Designing a minibinder for a Streptomyces DUF3515 family protein

The binder covers a patch of its target, a DUF3515 family protein from Streptomyces, made of an exposed strand, a short helix and the loops around them. The patch offers backbone hydrogen bonds, some hydrophobic side chains and several acidic ones.

Target sequence: MAVPSPDAEVAGYCKALHRELPAKVMDDVARRDTSPDSAYTAAWGDPAIVLRCGIERPAEVLDPQNNAAEVNGVGWVVDDRGDDGIRFISRYREAYVELLVPASYHPDASILVDFAKPVEKTIPKTVDD

Starting binder, 63 residues: SIRDLYSMKRVREILEEHEEELEPGFEIVTDDGVTIRVEEYTPETIRVRVQAGGNDIILTLKL

Predicted complex (target, then binder):
């Protein structure tokens, strides 16, 4: 999988996030290894739910036509890709966190409950996107 | 589980069922204890707060 290469400040936030990520998501989808191993990536299940931390600012965060979700105080753009699943991108924080959920899980914003506390604890808010 | 209480499809269905009543401040509590409240409603956007099981989800949906 593609591994982000963030600058030093964002790398620090992403390493802290990595330590806080849950062993399971969606109640019973277990953490798995990534290839390559990285502090900036994480995965759960098969097919893999993939988190990337420290990506470059995606164009989707600037598009006012995209749906959005705020889950327990953590904001996301919702990029529904149909058969390619749903891509969630964090907003208003010092690092961009991407979560890509395969369509076979029938995802919606509720998966973000598993990520709210980890993100809130580790990646500071900002007013800029 | 808490995820059984939150479904964007179900939220959309409930909003469609109550379409004539939608305005800021509209609120419904489902039989399984989910609170759905309309926070903003413009020609372009509806913002909906969904609460259950101690979780708080705010959806901003483009119309």
């Amino acid at each position: 999988m593609a591994v982000p290469s963030p600058d030093a400040e964002v790398a620090g936030y992403c390493k802290a996030l990595h330590r806080e990520l849950p062993a399971k998501v969606m109640d019973d989808v277990a953490r798995r290894d990534t290839s390559p191993d990285s502090a900036y990536t994480a995965a759960w299940g098969d097919p893999a739910i993939v988190l990337r931390c420290g990506i470059e600012r995606p164009a989707e965060v600037l598009d006012p036509q995209n749906n959005a979700a705020e889950v327990n105080g953590v904001g996301w753009v919702v990029d529904d890709r149909g058969d390619d699943g749903i891509r969630f991108i964090s907003r208003y924080r010092e690092a961009y966190v991407e979560l890509l959920v395969p369509a076979s899980y029938h995802p919606d914003a509720s998966i973000l409950v598993d990520f709210a506390k980890p993100v809130e604890k580790t990646i500071p808010k900002t007013v800029d996107d | 589980s808490i995820r059984d209480l939150y479904s964007m499809k179900r939220v959309r269905e409930i909003l469609e069922e109550h379409e004539e009543e939608l305005e800021p401040g509209f609120e419904i509590v489902t039989d399984d204890g989910v609170t759905i409240r309309v926070e903003e409603y413009t020609p372009e956007t509806i913002r909906v707060r969904v609460q259950a099981g101690g979780n708080d989800i705010i959806l901003t949906l483009k119309l």

The structures and outcomes here are all computed, so each verdict comes from a modelled interface and none from an experiment.

At the start, the binder's fourth strand pairs with the target, binder D56, I58 and T60 bonding backbone to backbone with target N72, E70 and A68. Between them, binder I57 and L59 rest on target V71 and A69. In the binder's first helix, R3 touches target M26 and S110 and forms salt bridges with D27 and D114. Each variant is built on and compared with the incumbent, the best design so far. Swaps always refer to the binder.

What does R3K+I57Y do to the strength of the complex?

Prediction: Weakens it. K3 keeps none of the arginine's steady contacts. On the pairing strand, Y57 still meets target V71 and also reaches A109, S110 and V113. The larger ring may crowd the space between the target's strand and helix, but neither swap is isolated here. Both are dropped.

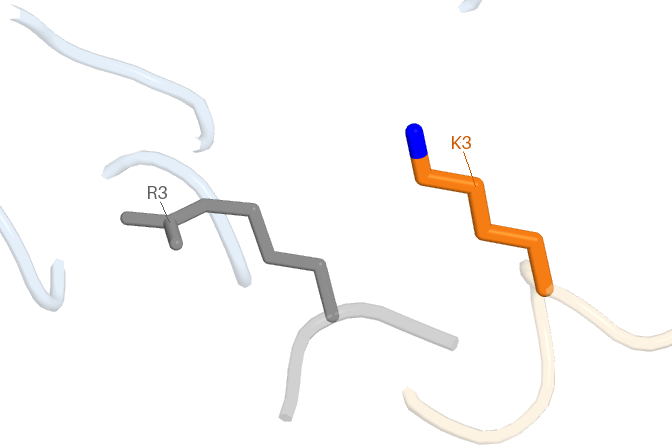
R3K, with the old binder laid onto the new pose, the old side chain gray and the new orange; target residues, blue in close-ups, are too distant to be drawn here. Here and below, any dashes link polar atoms that lie close in one sampled model; the description keeps to bonds found in a majority of the models.

Is R3Y better, worse or the same as the incumbent for binding the target?

Prediction: The same. Tyrosine gives up the salt bridges but lies against target M26, D27, S110 and D114, hydrogen bonding to D114 and the M26 backbone. One set of interactions plausibly substitutes for the other. The starting design stays.

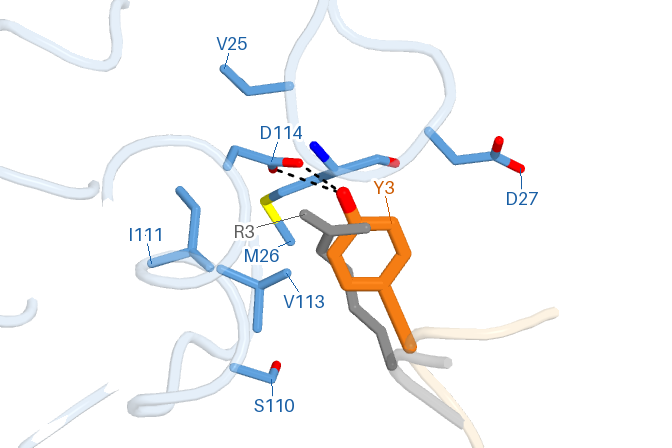
R3Y near target M26, D27, S110 and D114.

Does K62M strengthen binding to the target?

Prediction: No, binding stays about the same. At the end of the pairing strand, methionine still touches target Q65 and keeps the backbone hydrogen bond to N67. The lysine's bond to the target P64 backbone disappears, as does binder R3's contact with target S110, at no evident cost. The swap is not kept.

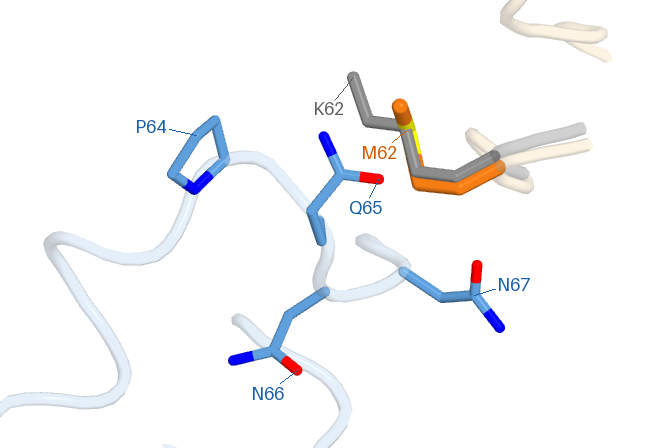
K62M beside target P64, Q65, N66 and N67.

What is the expected binding outcome of S7R+T60W?

Prediction: Likely comparable to the incumbent. In a binder loop, S7 only grazes target D108, whereas R7 forms a salt bridge with it and bonds to the target H106 backbone. W60 keeps its strand pairing and spreads over target A68, A69 and E70. However, binder L59 and L61 lose touch with target A69 and N67, so gains and losses may cancel. Neither swap is retained.

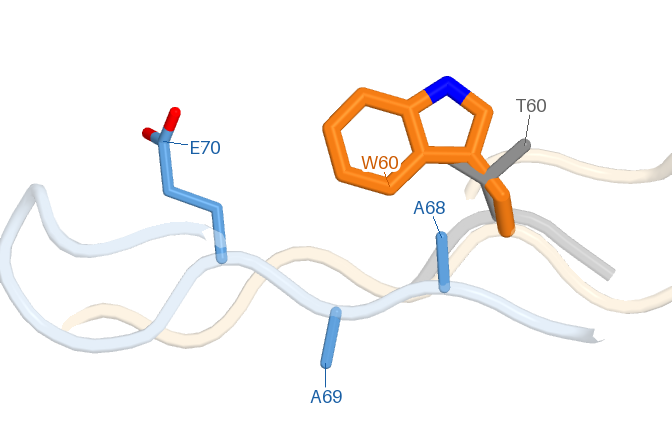
T60W with target A68, A69 and E70.

Is Y6S expected to increase affinity for the target?

Prediction: No; no change is expected. Y6, in the first helix, only brushes target D108 and S110. Serine settles against S110, while binder R3 loses its contact there. The ring apparently contributes little, and the incumbent stands.

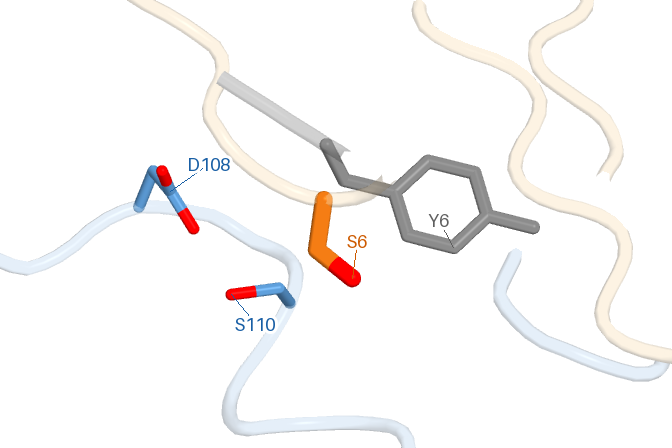
Y6S near target D108 and S110.

What does R3P do to the strength of the complex?

Prediction: Nothing notable. Proline makes no lasting target contact, which suggests that the arginine's salt bridges to target D27 and D114 are dispensable. Exposed charge pairs often gain little over contact with water, and proline is often tolerated at the start of a helix. R3 stays.

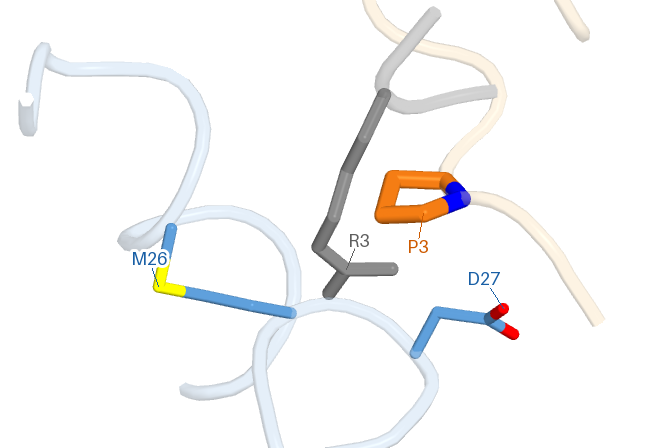
R3P, with the old binder laid onto the new pose, near target M26 and D27.

For binding the target, is Y6L better, worse or the same?

Prediction: Better. Leucine skims target S110 and V113, where tyrosine skims D108 and S110. Binder R3 loses contact with target S110, and binder K62 its bond to target P64. These contacts do not explain the gain, though leucine's preference for helices might contribute. Y6L is carried forward in the new incumbent.

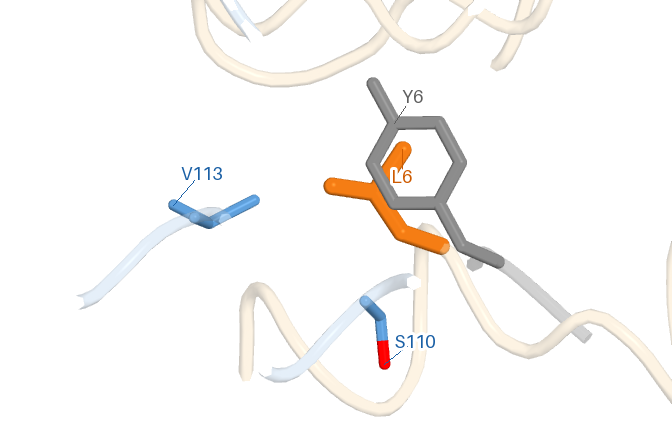
Y6L beside target S110 and V113.

Does R3Y+L61K strengthen binding to the target?

Prediction: Yes, it strengthens binding. In this incumbent, R3 rests only on target M26. Y3 adds packing against D27, S110 and D114, with hydrogen bonds to D114 and the M26 backbone. On the pairing strand, K61 touches target N67 just as leucine does, while binder S1 loses a hydrogen bond to target D27. Tyrosine may help more now that the arginine it replaces does less, but R3Y alone is neutral in the starting design, so the credit belongs to the pair. Both swaps join Y6L in the incumbent.

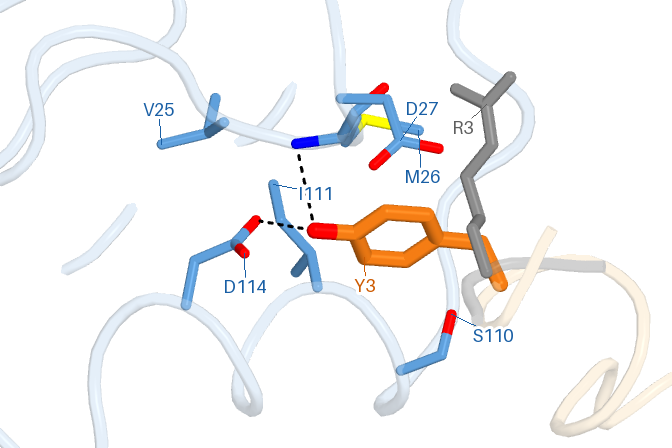
R3Y among target V25, M26, D27, S110, I111 and D114.

How is I57V+K62M expected to bind relative to the incumbent?

Prediction: Likely comparably. The shorter valine still reaches target V71, and M62 preserves the lysine's contacts with target Q65 and N67. Binder Y3 also picks up target I111, without evident benefit. The variant is set aside.

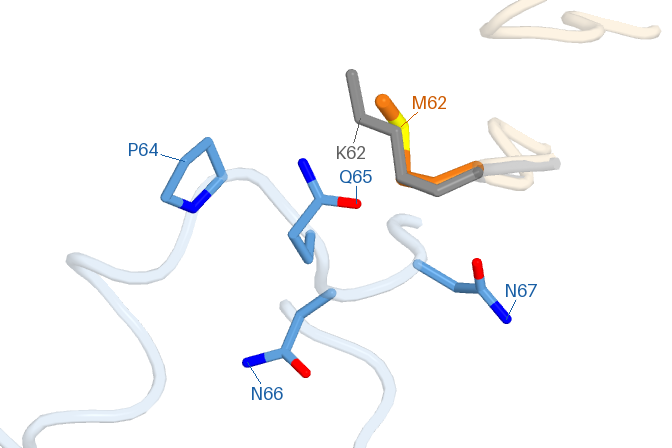
K62M along the target loop from P64 to N67.

Is T60S+K61D expected to increase affinity?

Prediction: No; no change is expected. S60 keeps the backbone pairing with target A68, which needs no particular side chain. D61 lies against target N67 as lysine does, despite the reversed charge, suggesting that a positive charge is unnecessary there. The incumbent remains.

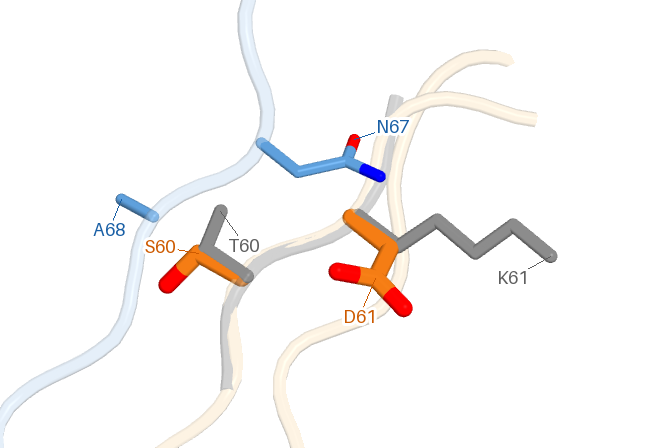
T60S+K61D with target N67 and A68.

What does L6F do to the strength of the complex?

Prediction: Weakens it. Leucine's light contacts with target D108, S110 and V113 give way to firmer contact with S110 alone. Since tyrosine also trails leucine, an aromatic ring may suit this helix position less well, although the contacts do not show why. L6 stays.

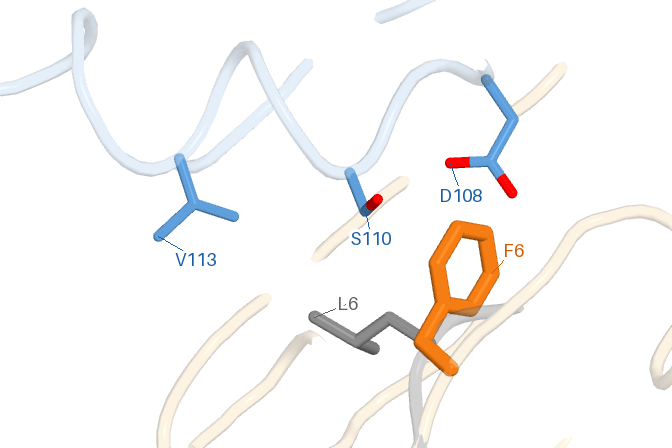
L6F near target D108, S110 and V113.

Is S1A+I57P better, worse or the same as the incumbent for binding?

Prediction: Far worse. In the incumbent, S1 grazes target D27 and I57 sits on target V71. The variant cannot be placed reliably on the target, so its contacts are unknown. Proline fits strands poorly and could disrupt the pairing made by binder D56 and I58 on either side, though its effect is not separated from that of S1A. Both swaps are discarded.

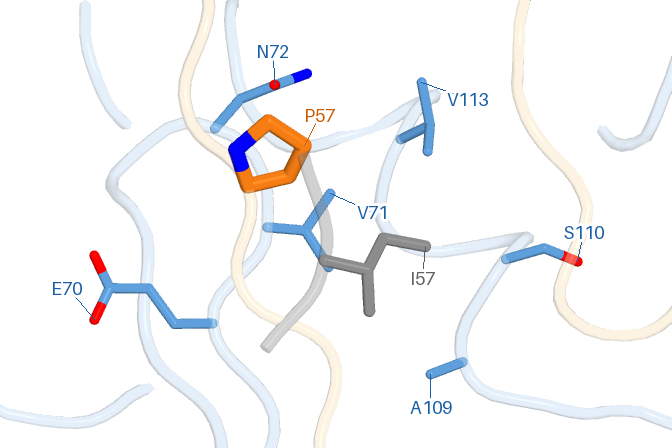
I57P with target E70, V71, N72, A109, S110 and V113.

Does K62M strengthen binding when made alone in the current incumbent?

Prediction: No, binding stays about the same. Like lysine, methionine has a long, flexible side chain to lay against target Q65, and the backbone bond to target N67 persists. K62 is retained.

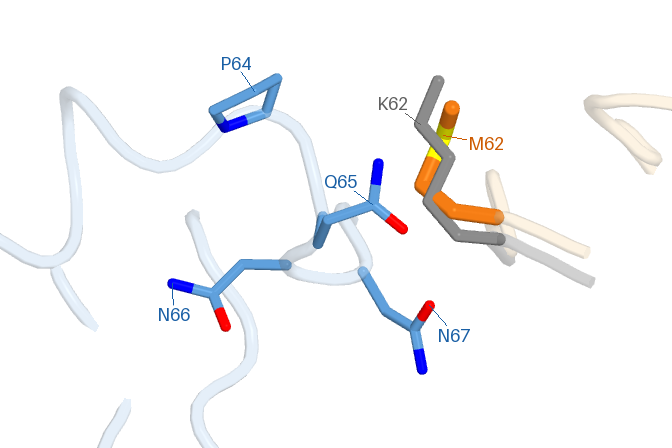
K62M next to target P64, Q65, N66 and N67.

What binding outcome is expected for I57V alone?

Prediction: Likely comparable to the incumbent. Valine maintains the contact with target V71, and binder Y3 again gains target I111. Isoleucine and valine are both branched, hydrophobic and at home in strands, which probably makes them interchangeable here. I57 stays.

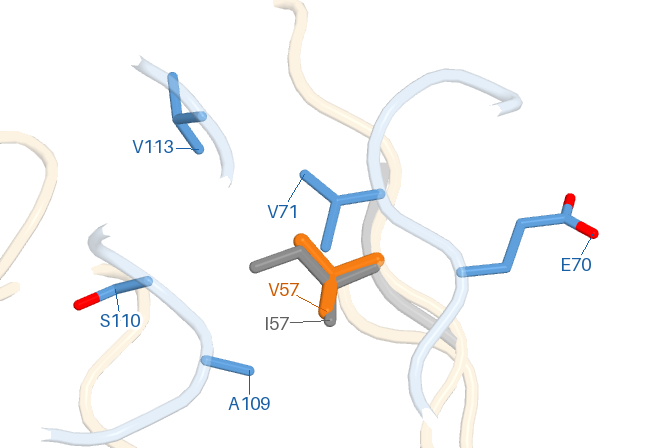
I57V with target E70, V71, A109, S110 and V113.

Is I46V expected to raise affinity for the target?

Prediction: No; no change is expected. Position 46 lies in the binder's third strand, where neither residue makes sustained contact with the target. The swap is not adopted.

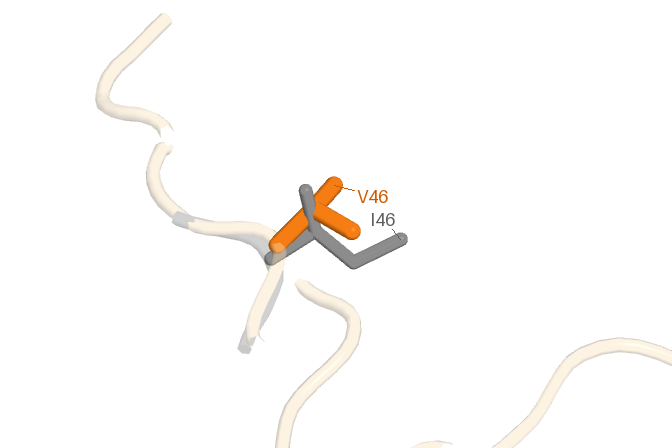
I46V, with no target residue near enough to be drawn.

What does I57V+K62Q do to the strength of the complex?

Prediction: Nothing notable. V57 again rests on target V71, while the uncharged Q62 reproduces the lysine's packing against target Q65 and its backbone bond to N67. The incumbent is unchanged.

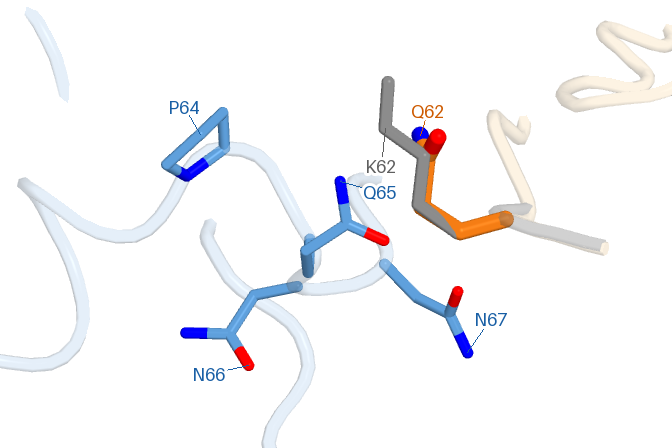
K62Q beside target P64, Q65, N66 and N67.

Does K61L+K62Q bind better than, worse than or the same as the incumbent?

Prediction: The same. The restored L61 touches target N67 as lysine does, and Q62 holds on to target Q65 and N67. This end of the strand seems indifferent to losing its positive charges. Neither swap is kept.

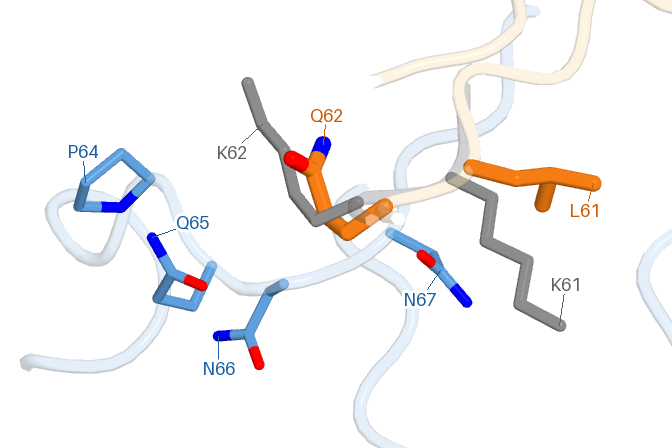
K61L+K62Q along the target loop from P64 to N67.

The best design overall carries R3Y+Y6L+L61K. It is predicted to bind better than the starting design, and its interface is modelled with confidence.

Final sequence: SIYDLLSMKRVREILEEHEEELEPGFEIVTDDGVTIRVEEYTPETIRVRVQAGGNDIILTKKL

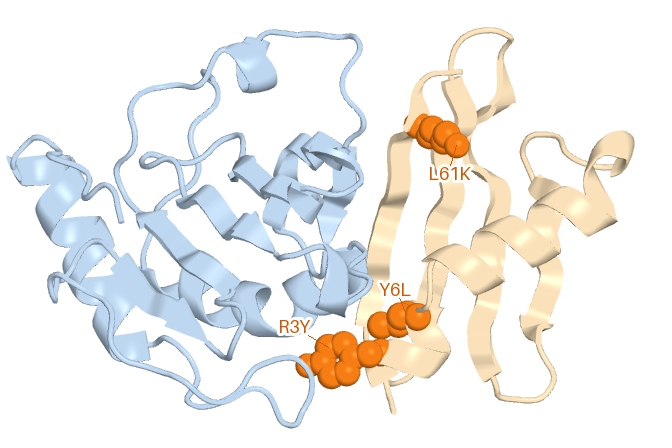
The whole final complex, with the target pale blue, the binder pale orange and the side chains that differ from the start as orange spheres.

For this target, the predictions favor an intact pairing strand, with the backbones of binder D56, I58 and T60 bonded to target N72, E70 and A68. Position 57 suits isoleucine or valine against target V71. Proline and, less severely, tyrosine are best avoided there, although each appears only alongside another swap. Binder M8, N55 and L59 also line the interface, at target D108, N72 and A69, but are never varied. Positions 60 to 62 accept quite different side chains.

In the first helix, the predictions favor leucine at position 6 over an aromatic ring or serine. With that leucine, the favored design has tyrosine at position 3, packing against and hydrogen bonding to target M26 and D114. Its gain comes jointly with L61K, though the tolerance of position 61 hints that the tyrosine matters more. Extra salt bridges or bulkier side chains, even when they add contacts, are no guarantee of better predicted binding.